Target, riboflavin kinase from a Rhodospirillaceae bacterium: MELRGQVVSGGRLAAFFTQLDWVMEQCAEKLGFEPFPGTLNVEIVAEDLAVVDALKGEKGIELIPADENFCAAKVLPITISGQMGAVIIPAKDVNIHEKKIVEIMAGKSLRNALDLEDGDLVTVVYDNRAFD

Starting nanobody, numbered sequentially along the chain rather than by an antibody scheme: QVQLQESGGGLVQSGGSLRLSCAASRNISSLYIMGWYRQAPGNQRELVASIFNDGETFYVDSVKGRFTISRDIAENTVYLQMNSLNPEDTAVYYCKGIEKRGPTAYDYWGKGTQVTVSS

Predicted starting complex, target first:
């Protein structure tokens, strides 16, 4: 499935979150990369919002918090212009951002690697084939 | 390369206070993130607090309201003021700096300083 959207700014909370030890360790073990600090935030176009809902229903890979102050989250491996990353979705479906925003972790700065600025259009590709 | 050196650890009674210092070998405003981590015996190292290059700060919930991260750019030093300490705060505290270079982040770690909180 594919999601089209515009790159948007996020807050520093994602950069803090991705530096939590249990996040870094589980991303390395389960996704094959340690996250670059922060997320690429993509505001999904209105036409693809039903795809966001379908994505949120995907099984994904669970991140189990070591810190009781965080709920569990799931991560969904994706590609964006040939770069590997993962969409992160909190288990409680807490609305940290608007429901139309997806947050993408990667092992490098996607903005730098893809020369992205706010407002740039991107396509996020989720292969719903499970990696056994 | 960046060298980090912690100081200010020690033994303190429950309810007491300590201030940790992390001296950096170069201009800390050039580091994207600086932070304090801690590791209790038998546990994984955990993030405690972060300060970004623009001065914005973040804390894990277990220390909010008790700990304050701050910096002195002129002294190239980051501080962790720890108030209302309890025995669960006992750990080795590490300073970490993160430098961004293009698409890559580089981590620098201090050697750690012991904090022991007696009941």
């Amino acid at each position: 499935m594919e999601l089209r959207g515009q790159v948007v700014s996020g807050g520093r909370l994602a950069a803090f979150f991705t530096q939590l030890d249990w996040v870094m360790e589980q991303c390395a073990e389960k996704l094959g990369f340690e996250p670059f600090p922060g997320t690429l935030n993509v505001e999904i176009v209105a036409e693809d919002l039903a795809v966001v809902d379908a994505l949120k229903g995907e099984k994904g890979i669970e991140l189990i918090p070591a810190d009781e102050n965080f709920c569990a989250a799931k991560v969904l491996p994706i590609t964006i212009s040939g770069q590997m990353g993962a969409v992160i979705i909190p288990a409680k479906d807490v609305n940290i951002h608007e429901k139309k925003i997806v947050e993408i972790m990667a092992g490098k700065s996607l903005r730098n690697a893809l020369d992205l600025e706010d407002g740039d259009l991107v396509t996020v590709v989720y292969d719903n084939r499970a990696f056994d | 390369q960046v060298q980090l050196q912690e100081s200010g650890g020690g033994l303190v009674q429950s309810g007491g206070s300590l201030r940790l210092s992390c001296a950096a070998s170069r201009n800390i405003s050039s580091l994207y993130i600086m932070g304090w981590y801690r590791q209790a015996p038998g546990n994984q190292r955990e993030l405690v607090a972060s300060i970004f290059n623009d001065g914005e700060t973040f804390y894990v919930d277990s220390v909010k309201g008790r700990f304050t991260i701050s910096r002195d750019i002129a002294e190239n030093t980051v501080y962790l003021q720890m108030n209302s300490l309890n025995p669960e705060d006992t750990a080795v505290y590490y300073c970490k700096g993160i430098e961004k270079r293009g698409p890559t982040a580089y981590d620098y770690w201090g050697k750690g300083t012991q904090v022991t909180v007696s009941s």

Every structure and every effect on binding described here comes from computation, not from experiment.

## Variant 1: K100L

With K100L, the binder is expected to bind more tightly. Position 100 lies in CDR3, where both the old lysine and the new leucine rest against the target's F36. The partner is the same, so the gain probably comes from a better chemical match: leucine offers the aromatic ring a fully nonpolar surface, with no charged tip that needs to stay in water. This variant becomes the baseline.

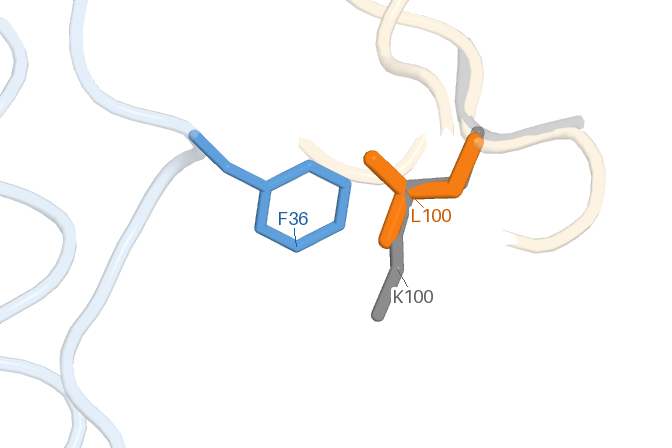
K100L beside the target's F36, with the old side chain in gray, the new one in orange and target residues in blue. These views use one predicted model apiece and draw its polar contacts as dashes; some don't hold up in repeat predictions, and the text doesn't count them.

## Variant 2: N53D

N53D seems to enhance affinity in the model. In CDR2, N53 makes a hydrogen bond to the target's R12, and D53 turns that contact into a salt bridge. Aspartate is almost the same shape as asparagine, so it can add a complementary charge without demanding more room. N53D joins K100L in the baseline.

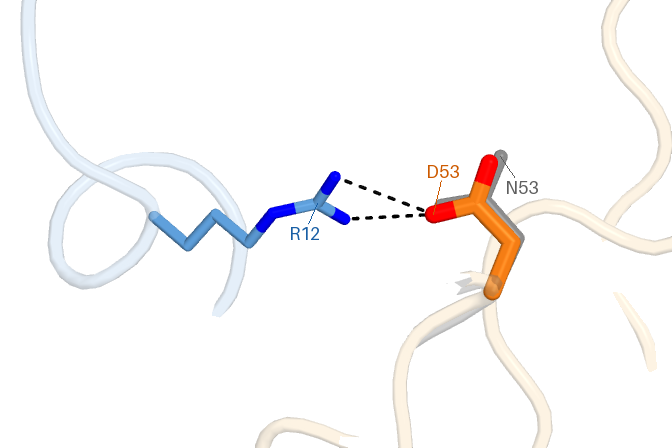
N53D with the target's R12.

## Variant 3: F52W

In the computational screen, F52W is predicted to weaken binding greatly. The baseline's F52, in CDR2, lies against the target's R12 and A15. With tryptophan, the model finds no reliable placement for the binder, so there are no new contacts to interpret. The larger ring system may simply not fit. F52 stays.

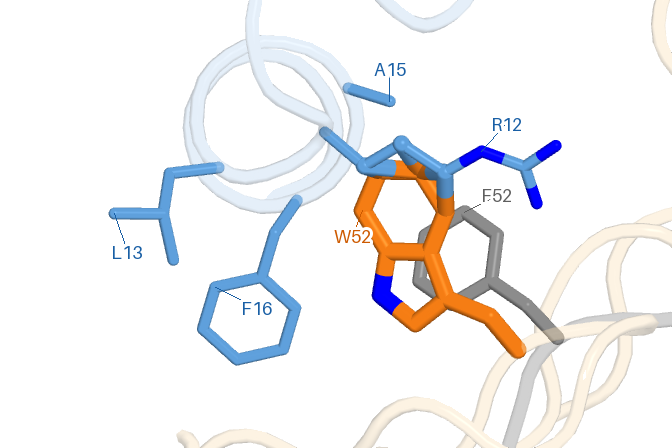
F52W with the target's R12, L13, A15 and F16.

## Variant 4: S50T

If the binder is given S50T, it is predicted to bind the target less well. Serine and threonine at this CDR2 position both touch the target's F16, so the contacts alone do not explain the decline. One possibility is that threonine's extra methyl group crowds a spot suited to a small side chain. The baseline keeps S50.

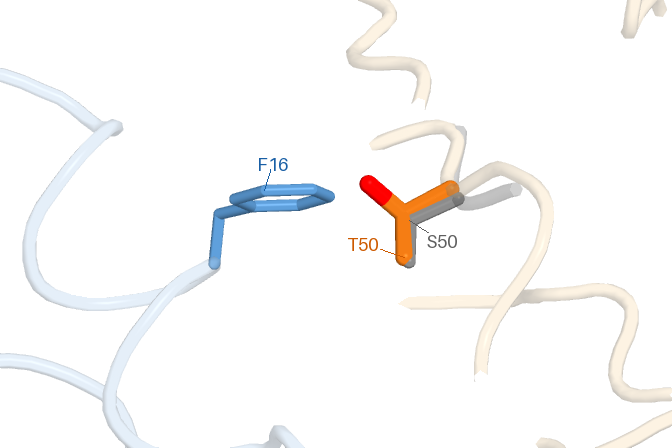
S50T with the target's F16.

## Variant 5: Y32W

In the Y32W variant, the modelled interaction with the target is much weaker. In CDR1, Y32 leans on the target's R12, whereas W32 lies against the target's F36 and P37 instead. The binder's A105 also loses contact with P37.

New contacts do appear: the binder's L47 touches the target's Q19, its K96 hydrogen bonds to Q19, and its G102 backbone hydrogen bonds to the target's N112. These apparently cannot make up for the rearrangement, a reminder that new contacts need not mean a better fit. The mutation is dropped.

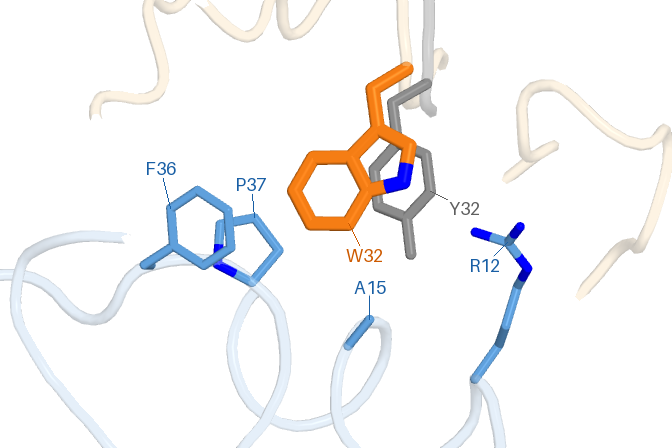
Y32W with the target's R12, A15, F36 and P37.

## Variant 6: G102E

The mutation is G102E, and its predicted effect is a looser hold on the target. G102, in CDR3, only grazes the target's S109 and N112. Glutamate makes fuller contact with both, reaches the target's F36 and hydrogen bonds to N112, but the binder's neighboring P103 loses its own contact with N112. The loop may need glycine's small size or backbone freedom to sit well. G102 is retained.

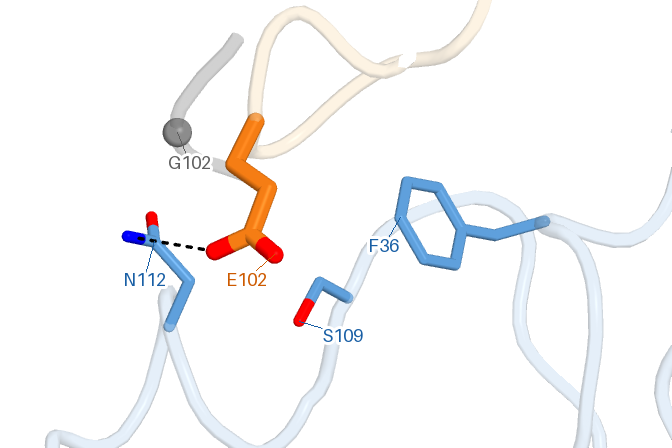
G102E with the target's F36, S109 and N112.

## Variant 7: L31F/D53S

With L31F/D53S, the binder is expected to bind far less tightly. Position 31, in CDR1, has no consistent contact with the target as either leucine or phenylalanine. In CDR2, the salt bridge from D53 to the target's R12 disappears, and the short, neutral serine hardly reaches the arginine. That loss is a plausible cause and agrees with the N53D result, although an indirect effect of L31F cannot be excluded. Neither mutation is kept.

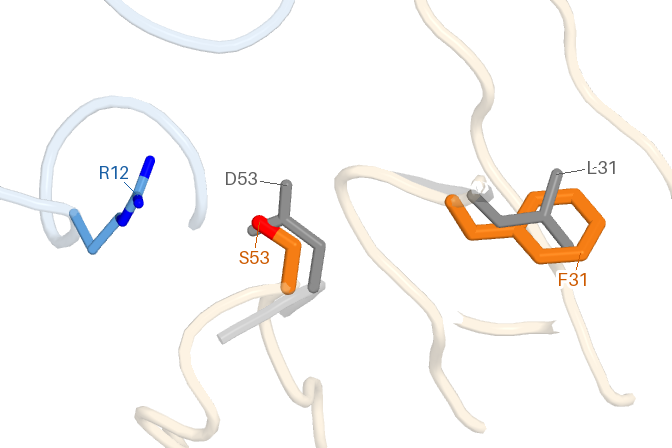
The L31F/D53S variant with the target's R12.

## Variant 8: Y59K

Y59K seems to leave predicted affinity about where it was. At this CDR2 position, tyrosine and lysine alike only brush the target's F16. A residue so marginal to the interface can apparently change in both shape and charge with little consequence. With no clear gain, the baseline keeps Y59.

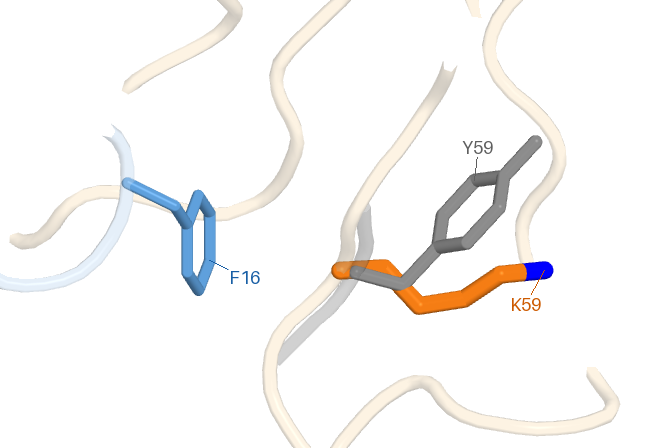
Y59K with the target's F16.

## Variant 9: I33F/D54G

The screen predicts that I33F/D54G weakens binding sharply. In the baseline, I33 in CDR1 contacts the target's P37, and D54 in CDR2 forms a salt bridge with the target's R12. In the variant the binder shifts position: F33 meets the target's own L31 and G32, and G54 makes no lasting contact. The added bulk, the lost charge or both could be responsible. Both mutations are discarded.

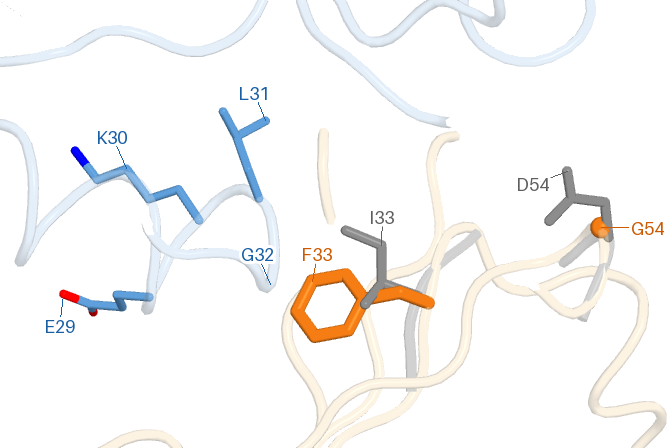
I33F/D54G, with the old binder overlaid on the new pose and the target's E29, K30, L31 and G32 drawn.

## Variant 10: S50Y/G102F

Given S50Y/G102F, the binder is predicted to bind much worse. Large aromatic rings replace S50, which touches the target's F16, and G102, which skims the target's S109 and N112. The model yields no dependable arrangement of the complex. Crowding would fit the earlier results with S50T and G102E, but the blame cannot be divided between the two sites. The baseline is unchanged.

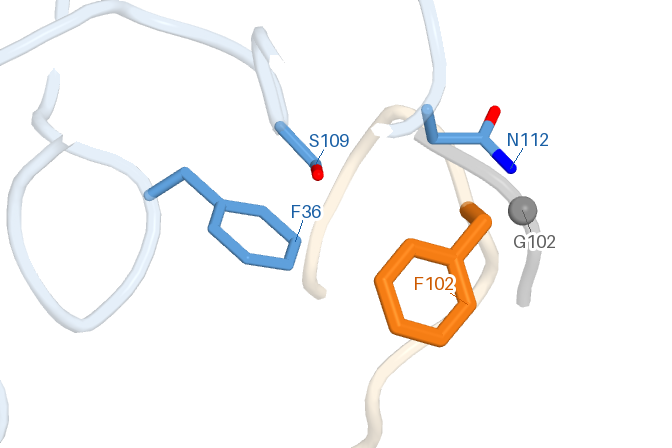
G102F with the target's F36, S109 and N112.

## Variant 11: F52E

In the F52E variant, the computed interaction is greatly weakened. The binder's F52 contacts the target's R12 and A15, and with glutamate in its place the binder has no well-defined position on the target. Although an acid pairs well with R12 from position 53, position 52 seems to need something a carboxylate cannot supply, perhaps a flat, nonpolar face. The mutation is not adopted.

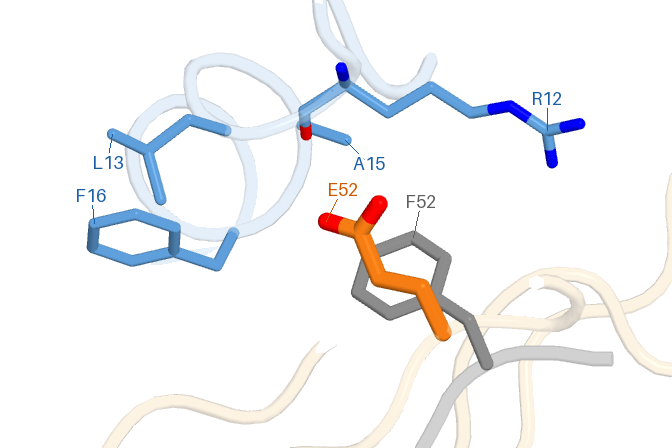
F52E with the target's R12, L13, A15 and F16.

## Variant 12: F52I

The mutation is F52I, and the predicted hold on the target is far looser. Isoleucine still touches the target's R12 but trades A15 for F16. Around it, the binder's I33 picks up A15, its L47 loses F16, and its F58 leaves R12 and gains the target's F70.

Nonpolar character alone is evidently not enough. Since tryptophan, glutamate and isoleucine all fare badly, the site probably depends on phenylalanine's particular size and flat shape. F52 remains.

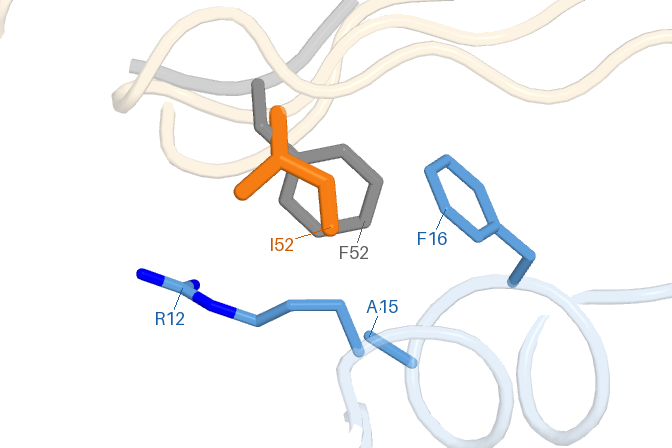
F52I with the target's R12, A15 and F16.

## Variant 13: E56D/A105P

With E56D/A105P, binding is expected to be much less tight. In CDR2, the shorter D56 still touches the target's R12, as E56 does. In CDR3, A105 contacts the target's F36 and P37, while proline keeps only F36.

Elsewhere, the binder's Y37 and I98 lose their contacts with the target's D21 and Q19, respectively. The binder's Y32 gains F36, its L47 gains Q19, and its G102 backbone hydrogen bonds to the target's N112. Proline's rigid backbone may reshape CDR3, but the shorter acid could also contribute. Neither mutation is carried forward.

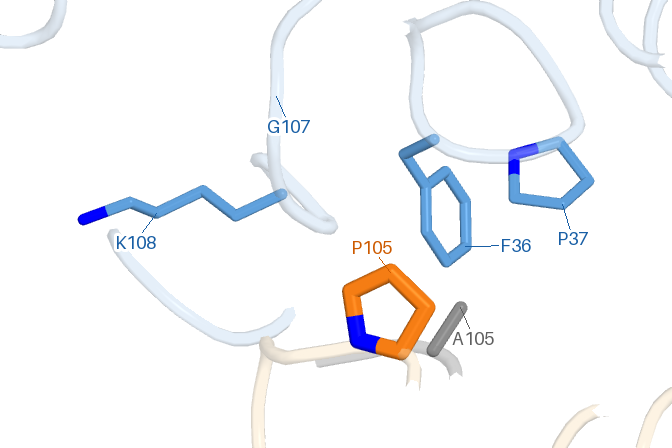
A105P with the target's F36, P37, G107 and K108.

## Variant 14: F58I/T104D

F58I/T104D appears to enhance the computed affinity. In CDR2, I58 keeps phenylalanine's contacts with the target's R12, L13 and F16. In CDR3, T104 lightly touches the target's F36, and D104 also comes just within reach of the target's K108.

The binder's E56 now forms a salt bridge with R12, while its framework residues R45 and L47 gain contacts with the target's D21 and Q19, respectively. The smaller isoleucine may let its neighbors settle closer, and aspartate may benefit from the nearby lysine, but neither mutation is tested alone. Both enter the baseline.

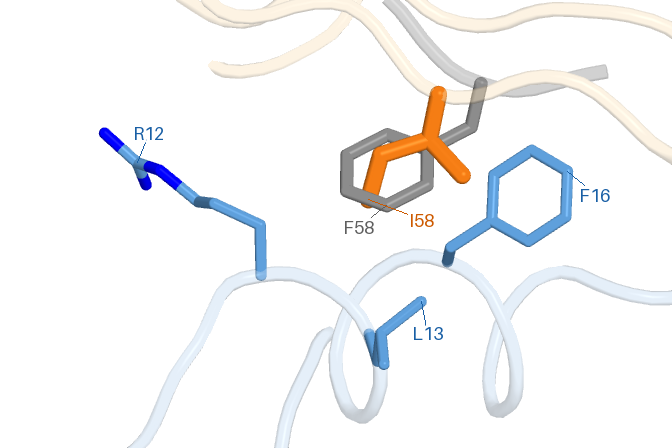
F58I with the target's R12, L13 and F16.

## Variant 15: P103R

The screen predicts that P103R weakens binding considerably. P103, in CDR3, touches the target's N112 and makes a backbone-to-backbone hydrogen bond with the target's S109. Arginine keeps both and extends to the target's K108 and A113, which puts its positive charge close to that of K108. The target's P37 also loses contact with the binder's I98 and gains the binder's L100. Charge repulsion is a likely cause, perhaps together with the loss of proline's rigidity. P103 stays.

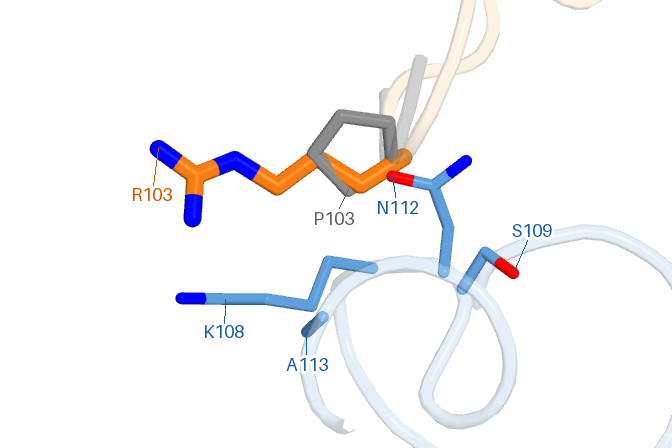
P103R with the target's K108, S109, N112 and A113.

## The resulting design

The best design carries N53D/F58I/K100L/T104D. It is predicted to bind far better than the starting nanobody, and its interface is modelled with confidence.

Final sequence: QVQLQESGGGLVQSGGSLRLSCAASRNISSLYIMGWYRQAPGNQRELVASIFDDGETIYVDSVKGRFTISRDIAENTVYLQMNSLNPEDTAVYYCKGIELRGPDAYDYWGKGTQVTVSS

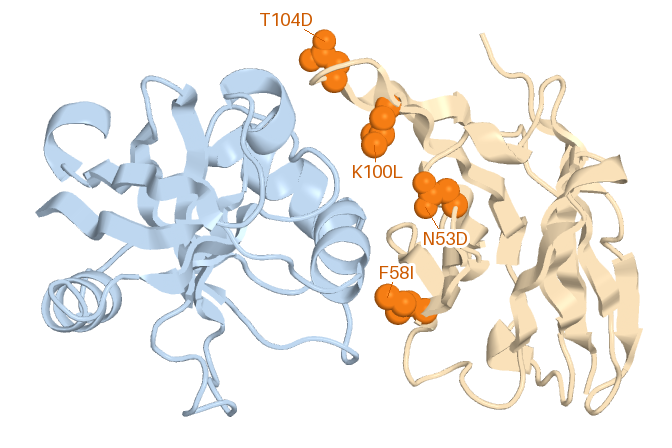
The whole final complex, with the target in pale blue, the binder in pale orange and the side chains that differ from the start as orange spheres.

## What the predictions favor

Around the target's R12, the predictions favor acidic CDR2 side chains: the binder's D53, D54 and E56 all form salt bridges with it, and the binder's Y32 adds a hydrogen bond. Beside these charges, they favor phenylalanine at binder position 52 and a small serine at 50. Isoleucine at 58 covers the target's L13 and F16, though its benefit is seen only together with D104.

At the target's F36 and P37, the favored surface is nonpolar and modest in size, supplied by the binder's I33, I98, L100 and A105. The binder's G102 and P103 suit the stretch near the target's S109 and N112. The framework also takes part, with the binder's Y37, R45 and L47 engaging the target's Q19 to D21, although no variant tests those positions.

The predictions argue against replacing the binder's F52, adding bulk at its positions 32, 50 or 102, stripping acids from around the target's R12, or placing a positive charge beside the target's K108. They mainly favor matching the chemistry of existing contacts over enlarging side chains to make new ones.